User: The target is a glycosyltransferase family 4 protein from Serratia marcescens: QEKYLLAVSSPNFHKNFHGMLKAFAMLDDKIDIKLKIIGRSADNFNKQMYASAENTNSNIEFLGRVDDLELVKLYQNATAFVFPSFYEGFGIPPLEAQSCGCPVIASSSASIPEVLGTSALYFDPYKIDEIATAMETIVCNDSVREELIRLGFENTRRFSWGKSAQAVDKIISQYL

The starting design is a 64-residue minibinder: MPKRRPGETAAELRERVRRVLLGRLEAGDPEMVRVALSLAYGETEEERERAEARLEEMIEEAAR

Structure prediction before any mutation:
């Protein structure tokens, strides 16, 4: 299977899609990696951007919407998940990736470090070169990648038992 | 509405479903993790309501 970075596309500016694309374009030509992007069709601007990016760079692939089973496979086989948002509430997608053994490189903005702690490789989302450096590090350094996979599994477990488990149990008791 | 198995009490059904779903959460199943985190930490009522609705479907699936 070919190597790829995985991301979710959004028309929303604070998800920093264009910064991610610029960073990917900065990668050394010798790095053999694709960028696969999940997401729904967006407005006409995003459609035009997606088509242009694919036509300009054969290493970028837009997958559109995927079902839950395919999403799990995409996370499981990705080199890393890229989460470049300027602003985010509680960043659920990085935790989904981590639970599948997919290491995360992520924005250091907003509450993202509170969710991910030491389990992600961080970059400043406003600095395109930092995004690119994080991509390069995770692709080129197996020991960093392996450590982040381990830390990612550990991180998801701390959310599995406390408040989250209580919230699930409460609904089970109320529904049944 | 989930149906109980023959001879199963309501309390036994709840415990069986609890074991299945909390087991998935402990194992780090991505969908279960997403739902659980949205219930506990979701910032909007809409996000929490969507998570609750999805969990109710998962409860019915687990009850089968």
């Amino acid at each position: 299977q070919e190597k790829y970075l995985l991301a979710v596309s959004s028309p929303n500016f604070h998800k920093n899609f264009h910064g991610m694309l610029k960073a990917f374009a900065m990668l050394d030509d010798k790095i053999d990696i694709k960028l696969k992007i999940i997401g729904r069709s967006a407005d006409n601007f995003n459609k035009q951007m997606y088509a242009s990016a694919e036509n300009t760079n054969s290493n970028i692939e837009f997958l559109g919407r995927v079902d839950d089973l395919e999403l799990v496979k995409l996370y499981q086989n990705a080199t890393a998940f890229v989460f470049p948002s300027f602003y985010e509430g509680f960043g659920i997608p990085p935790l989904e990736a981590q639970s599948c053994g997919c290491p995360v490189i992520a924005s250091s903005s907003a509450s993202i470090p509170e969710v991910l702690g030491t389990s992600a490789l961080y970059f400043d989302p406003y600095k395109i070169d930092e995004i690119a450096t994080a991509m390069e590090t995770i692709v080129c350094n197996d020991s960093v990648r392996e450590e982040l996979i381990r830390l990612g599994f550990e991180n998801t477990r701390r959310f599995s038992w406390g408040k989250s488990a209580q919230a699930v149990d409460k609904i089970i008791s109320q529904y049944l | 509405m989930p149906k109980r198995r023959p001879g199963e009490t309501a309390a036994e059904l709840r415990e069986r479903v609890r074991r299945v779903l909390l087991g998935r959460l402990e194992a780090g199943d991505p969908e279960m993790v997403r739902v659980a985190l949205s219930l506990a930490y979701g910032e909007t009522e809409e996000e929490r309501e969507r998570a609750e609705a999805r969990l109710e479907e998962m409860i019915e699936e687990a009850a089968r």

How does it sit?

Advisor: Its three helices gather around the target's last helix, covering Val168, Ile171, Ile172 and the trailing Tyr175 and Leu176. Binder helix 2 also reaches target Phe90, Leu95 and Phe159, while binder Arg18 forms a salt bridge with target Asp169. Every residue I number above 64 is the target's; the rest are the binder's. All structures and outcomes here are computed predictions, with no assay behind them.

User: Gly28, in a binder loop, just grazes target Ser99. Is G28Q predicted to strengthen the binder's hold?

Advisor: Yes, predicted binding strengthens. Gln28 hydrogen-bonds to Thr156 and lies against Arg157, so the likely gain is a polar side chain reaching a surface that glycine cannot. This mutant becomes the template.

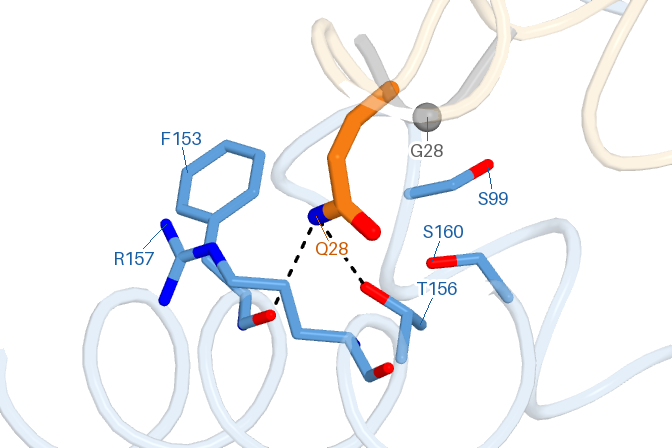
G28Q near target Ser99, Thr156 and Arg157, with the old side chain gray, the new one orange and target residues blue. Dashes in these pictures mark polar contacts in a single prediction; the text counts only contacts that most of the models share.

User: Glu26 touches target Trp161, Leu37 touches Leu95 and Phe159, and Glu52 touches Ile171. Which way does binding move with E26L/L37V/E52R?

Advisor: Sharply downward in the prediction, so the template stays. Leu26 makes no lasting contact, and the shorter Val37 trades Leu95 for Phe90. Arg52 adds a hydrogen bond to Gln174, but Gln28 loses its bond to Thr156. Poorer packing probably outweighs the addition.

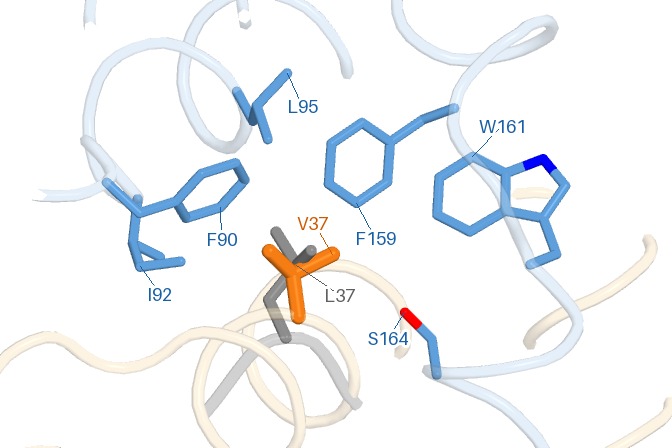
L37V among target Phe90, Leu95 and Phe159.

User: Pro2 and Leu13 rest on target Leu176, and Leu21 on Ile172. Is P2G/L13N/L21P better than the template, worse or the same?

Advisor: Far worse, as modelled, with no reliable placement on the target. All three mutations reduce nonpolar surface, and a proline within helix 1 may disrupt the fold itself.

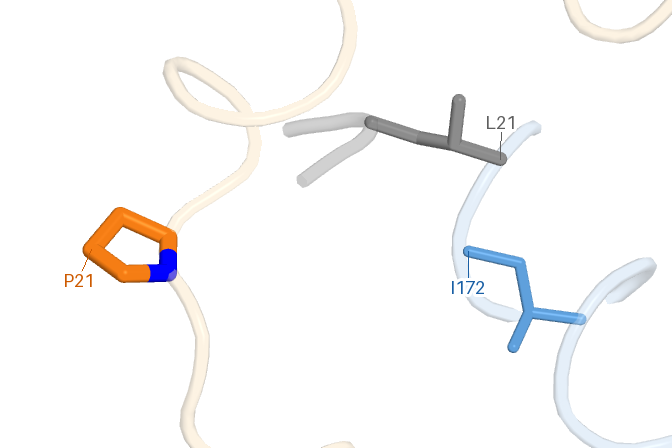
L21P beside target Ile172, overlaid on the template's pose.

User: In the template, Arg34 forms salt bridges with target Asp68 and Glu96, and Ala36 touches Ser164. Glu43 sits near Glu88 and hydrogen-bonds to the backbone of Gly89 and Phe90. Tell me what R34V/A36Y/E43R does to affinity.

Advisor: It greatly lowers predicted affinity, and the pose becomes uncertain. Tyrosine may be too large for the space beside Ser164, though the other mutations could matter as much.

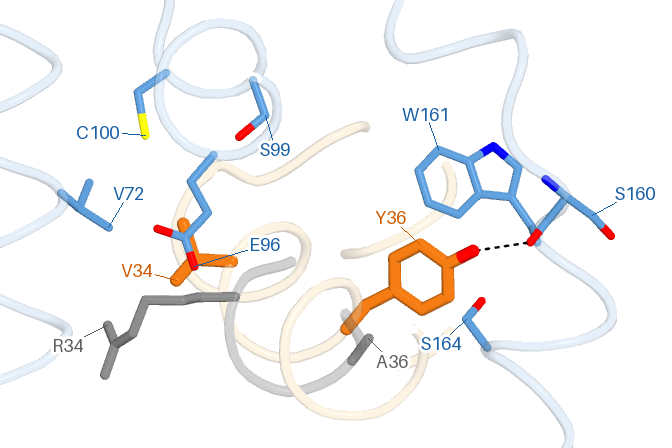
A36Y and R34V near target Glu96, Ser99 and Ser164.

User: Glu31 is near the like-charged target Asp68, Arg34 has those salt bridges, and Ile59 touches Ile171, Ile172, Tyr175 and Leu176. Does E31P/R34M/I59L tighten the hold?

Advisor: Yes, it is expected to bind more strongly. Pro31 brushes Val72, Met34 nestles against Leu71, Val72 and Glu96, and Leu59 keeps Ile172 and Tyr175. Removing a repulsion and covering a nonpolar patch plausibly repay the lost salt bridges, although no mutation can be credited alone. This is the new template.

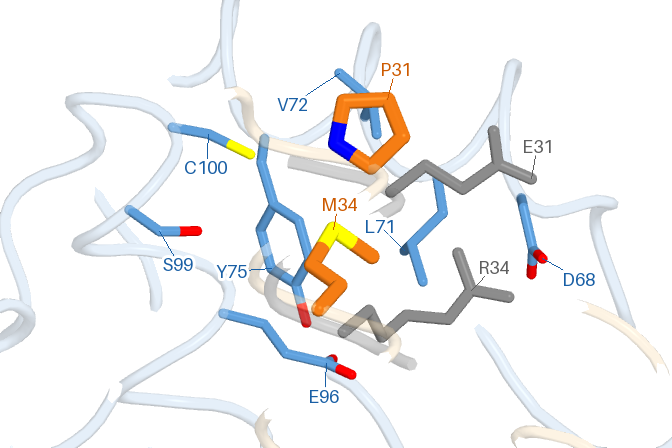
R34M and E31P by target Asp68, Leu71, Val72 and Glu96.

User: Met1 contacts target Tyr175. In helix 1, Val17 contacts Leu176 and Leu22 contacts Val168. Where does M1P/V17I/L22M take binding?

Advisor: Upward, by the prediction. Pro1 only skims Leu176, but Ile17 meets Ile172 and Met22 spreads over Ala165, Val168 and Asp169. Arg14 also gains a hydrogen bond to Tyr175's backbone. Helix 1 seems to fit the target's helix more closely, and all three mutations join the template.

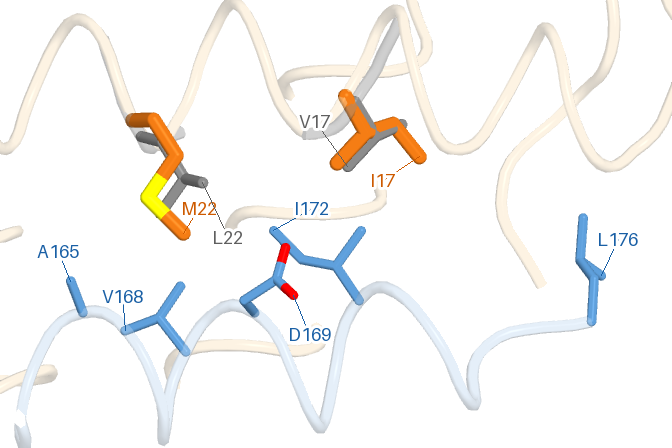
L22M and V17I along target Ala165, Val168, Asp169 and Ile172.

User: Pro1 skims target Leu176, Leu25 touches Trp161 and Ala165, and Tyr41 lies among Phe90, Ile92, Phe159 and Lys163. How does P1R/L25F/Y41A compare with the template?

Advisor: It is predicted to be much worse, and no dependable pose emerges. Alanine cannot fill the largely hydrophobic space that the tyrosine ring occupies, making Y41A a natural suspect.

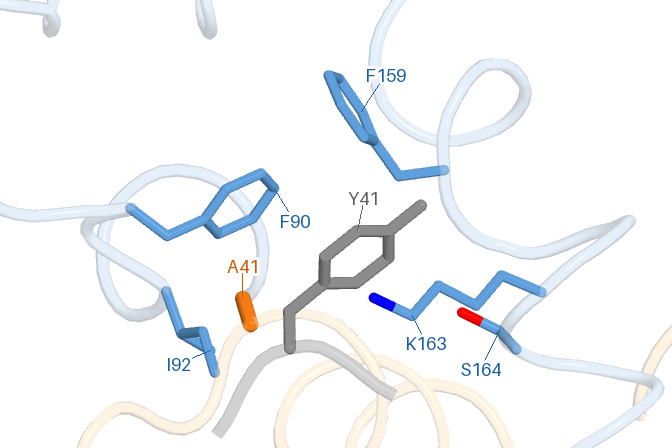
Y41A near target Phe90, Ile92, Phe159 and Lys163, overlaid on the template's pose.

User: Pro30 touches target Cys100, Tyr41 occupies that same space, and Leu59 touches Ile172 and Tyr175. What does P30G/Y41Q/L59F do to affinity?

Advisor: Computed affinity falls steeply, without a trustworthy pose. Glutamine offers length but no aromatic face, and glycine may loosen the start of helix 2.

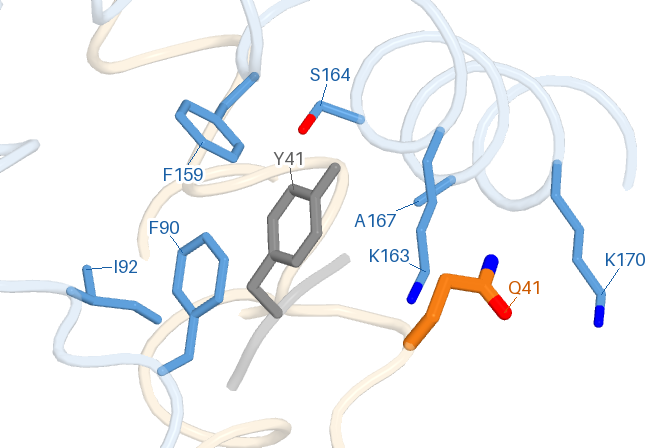
Y41Q near target Phe90, Phe159 and Lys163, overlaid on the template's pose.

User: Leu39 contacts target Ala167, Val168 and Ile171, while Pro1 and Leu59 sit as before. Does P1S/L39F/L59W strengthen binding?

Advisor: No, predicted binding gets much weaker. Ser1 has no stable contact, and Phe39 keeps only Ile171. Trp59 adds Leu176, but Arg14 leaves Ile172 and Ser173. The bulky rings may keep the helices from seating closely.

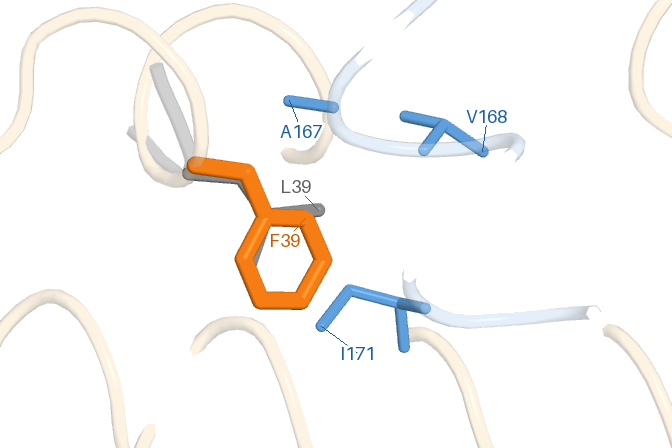
L39F against target Ala167, Val168 and Ile171.

User: P1M/M34R/L59I restores three starting residues. Pro1 is at target Leu176, Met34 at Leu71, Val72 and Glu96, and Leu59 at Ile172 and Tyr175. Which direction does binding go?

Advisor: Downward in the model. Met1 brushes Tyr175, and Ile59 keeps leucine's partners. Arg34 recovers its salt bridges with Asp68 and Glu96 but gives up Val72, while Arg14 and Ile17 lose Ile172. This suggests that nonpolar coverage is worth more here than the charge pairs.

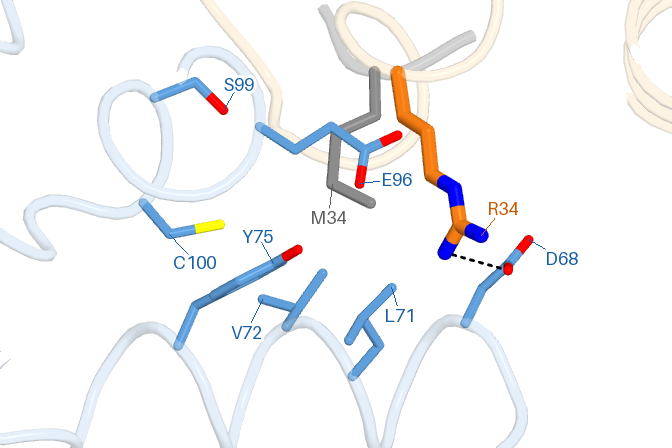
M34R by target Asp68, Leu71, Val72 and Glu96.

User: Ala10 has no persistent target contact. Glu43, near Glu88, lies against Gly89 and Phe90 and hydrogen-bonds to Phe90's backbone. Leu55 touches Val168 and Ile171. Is A10Q/E43N/L55M better, worse or the same?

Advisor: Worse, according to the prediction. Gln10 bonds to Leu176's backbone, and Met55 keeps leucine's partners. Asn43 removes the like charge and retains its hydrogen bond, but stops packing against the loop. That loss, or Ile17 slipping off Ile172, may explain the decline.

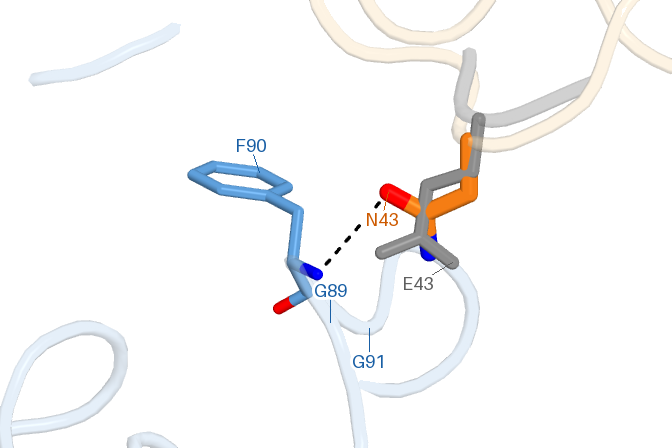
E43N at target Gly89, Phe90 and Gly91.

User: Met32 in helix 2 touches target Val168, Pro1 skims Leu176, and Glu43 holds the Phe90 loop. Tell me how P1V/M32R/E43R affects affinity.

Advisor: It lowers expected affinity by a wide margin, leaving the placement unresolved. Arg32 would bring a charge to a hydrophobic contact. Arg43 might seem to suit the nearby Glu88, but nothing here supports that.

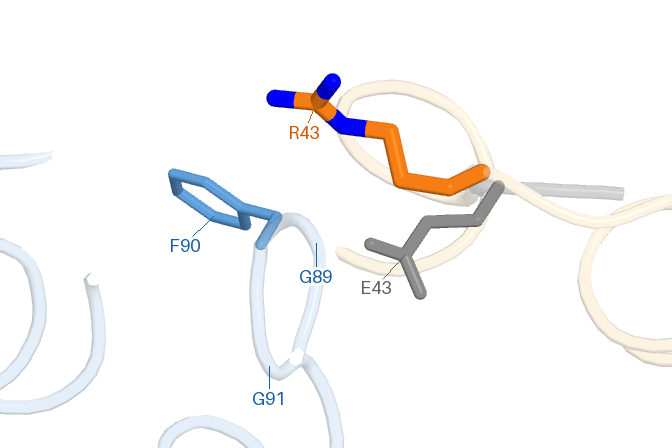
E43R beside target Gly89, Phe90 and Gly91.

User: Ala40 touches target Lys163 and Ser164, and its backbone hydrogen-bonds to Lys163. Leu25 lies on Trp161 and Ala165, and Tyr41 between Phe90 and Phe159. Does L25M/A40I/Y41S improve the hold?

Advisor: No, modelled binding is far weaker, with no convincing pose. Isoleucine may crowd a close approach between helices, while serine would leave the tyrosine's space mostly empty.

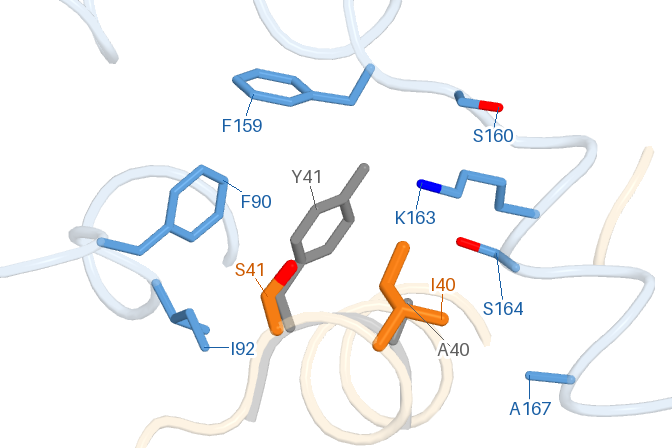
A40I and Y41S near target Phe90, Phe159, Lys163 and Ser164.

User: Arg14 touches target Ile172 and Ser173 and hydrogen-bonds to the backbone of Tyr175 and Leu176. Leu21 touches Ile172, and Leu55 touches Val168 and Ile171. Which way does R14K/L21Y/L55W move binding?

Advisor: A long way down, the prediction says. Lys14 touches Ile172 and Leu176 without those hydrogen bonds, Tyr21 shifts to Val168, and Trp55 adds Ile172. New salt bridges from Arg50 and Arg54 to Glu96 hint that the larger rings reposition the binder.

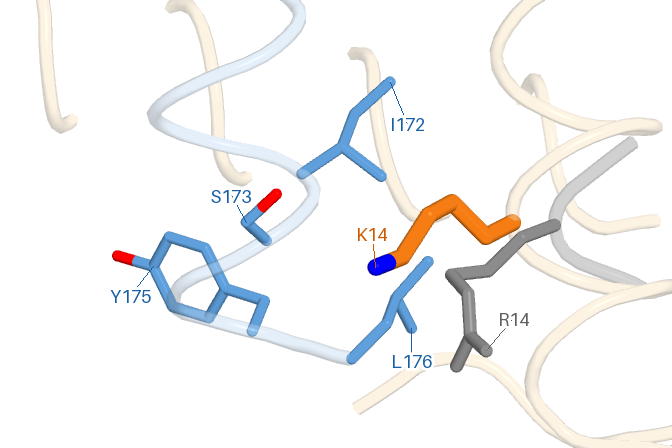
R14K by target Ile172, Ser173, Tyr175 and Leu176.

User: In the template, Gln28 lies against target Arg157 and hydrogen-bonds to Ser160. Glu43 holds the Phe90 loop, and Leu55 covers Val168 and Ile171. Where does Q28K/E43R/L55M stand against it?

Advisor: It is computed to be far worse. Lys28 moves to Trp161, perhaps repelled by Arg157. Arg43 touches Gly89 and Phe90 but lacks the hydrogen bond, while Met55 keeps the same partners. The lost polar contacts are the likelier cause.

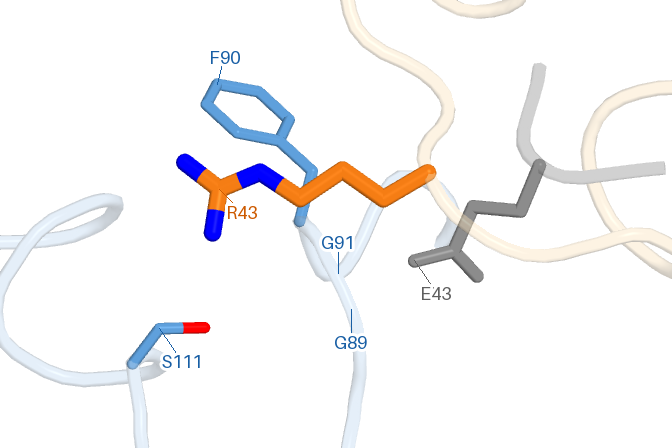
E43R near target Gly89, Phe90 and Ser111.

User: Met32 touches target Val168, Ala40 sits against Lys163 and Ser164, and Leu55 touches Val168 and Ile171. What happens to affinity with M32D/A40S/L55T?

Advisor: Predicted affinity drops heavily. Asp32 has no lasting contact, Ser40 only grazes Lys163 and Ala167, and Thr55 trades Val168 for Tyr175. Polar groups probably suit this hydrophobic face poorly.

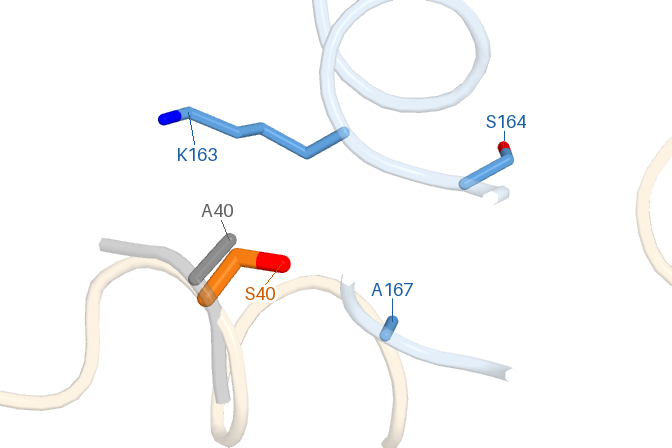
A40S by target Lys163, Ser164 and Ala167.

User: Ile17 rests on target Ile172, Glu43 on Gly89 and Phe90, and Leu55 on Val168 and Ile171. Does I17D/E43D/L55K make binding stronger?

Advisor: No, it is predicted to be much weaker, and the model cannot place it reliably. Burying charges at 17 and 55 would be costly, so this says little about the shorter acid at 43.

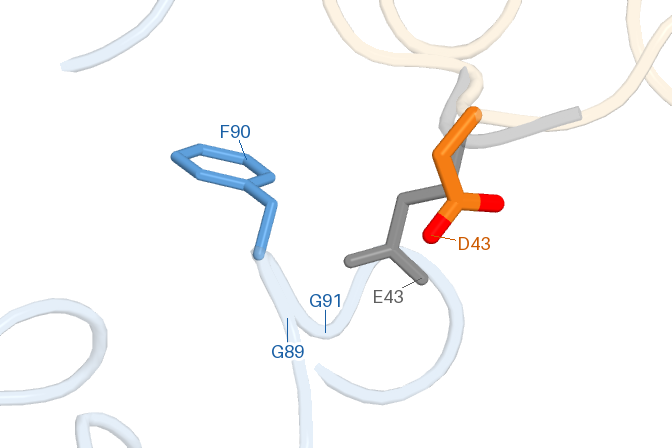
E43D beside target Gly89, Phe90 and Gly91.

User: Met22 spans target Ala165, Val168 and Asp169, Gln28 meets Arg157 and Ser160, and Ala40 meets Lys163 and Ser164. In which direction does M22R/Q28E/A40V shift binding?

Advisor: Steeply downward, as computed, despite new salt bridges from Arg22 to Asp169 and from Glu28 to Arg157. Position 22 loses its nonpolar packing, and 28 its bond to Ser160. Val40 drops the backbone bond to Lys163 and Ala36 leaves Ser164, suggesting that helix 2 is pushed outward.

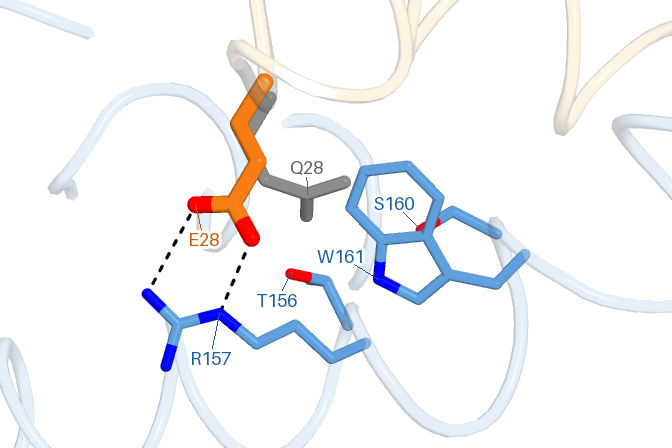
Q28E among target Arg157, Ser160 and Trp161.

User: Arg14 hydrogen-bonds to the backbone of target Tyr175 and Leu176, Arg54 grazes Asp68, and Leu55 covers Val168 and Ile171. Is R14G/R54N/L55M better, worse or unchanged?

Advisor: Far worse in the prediction. Gly14 merely brushes Ile172 and Leu176, although Asn54 hydrogen-bonds to Asp68 and Met55 adds Ile172. Losing Arg14's hydrogen bonds is the likeliest cause, and glycine may also destabilize helix 1.

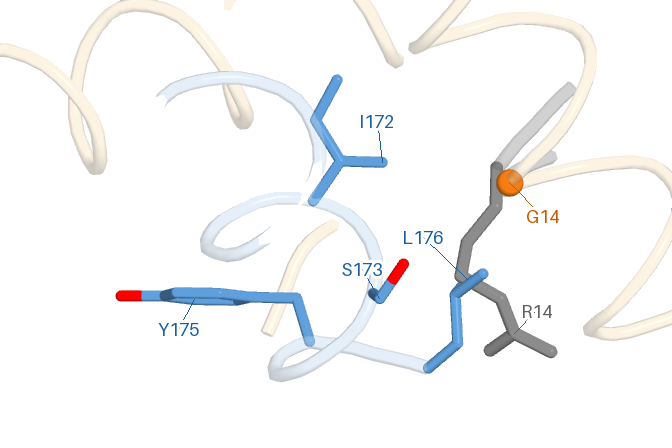
R14G near target Ile172, Ser173, Tyr175 and Leu176.

User: Which design comes out best overall?

Advisor: The template carrying M1P/V17I/L22M/G28Q/E31P/R34M/I59L, which has a confidently modelled interface and is predicted to bind far better than the start.

Its sequence is: PPKRRPGETAAELRERIRRVLMGRLEAQDPPMVMVALSLAYGETEEERERAEARLEEMLEEAAR

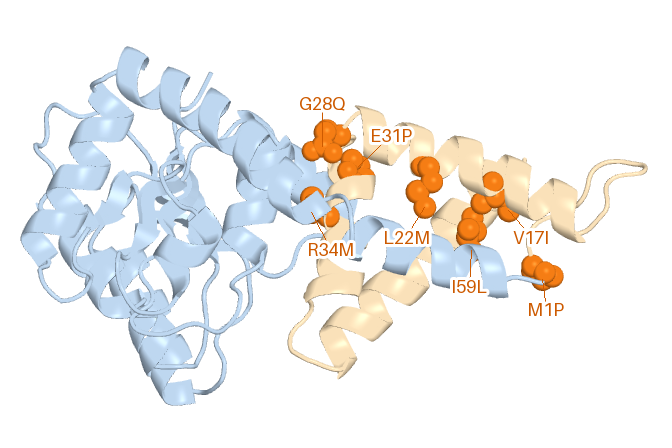
The whole final complex, with the target pale blue, the binder pale orange and side chains that differ from the start as orange spheres.

User: What does this target want from a binder?

Advisor: The predictions favor medium-sized hydrophobic side chains around the target's Val168, Ile171 and Ile172: Ile17, Leu21, Met22, Met32, Leu39, Leu55 and Leu59. Along helix 2, they favor Met34 over the Leu71 and Val72 patch, Leu37 against Leu95 and Phe159, small alanines at 36 and 40, and an aromatic Tyr41 between Phe90 and Phe159.

At the edges, they favor hydrogen bonds: Arg14 to the backbone of Tyr175 and Leu176, Gln28 near Thr156 and Ser160, and Glu43 to Phe90's backbone, despite the nearby Glu88. Arg18 keeps its salt bridge to Asp169, though no mutant tests it.

They disfavor charges or large rings replacing the central aliphatic residues, bulk at 36 or 40, and giving up packing to gain a salt bridge. Only G28Q is tested alone, so the other preferences are inferred from grouped mutations.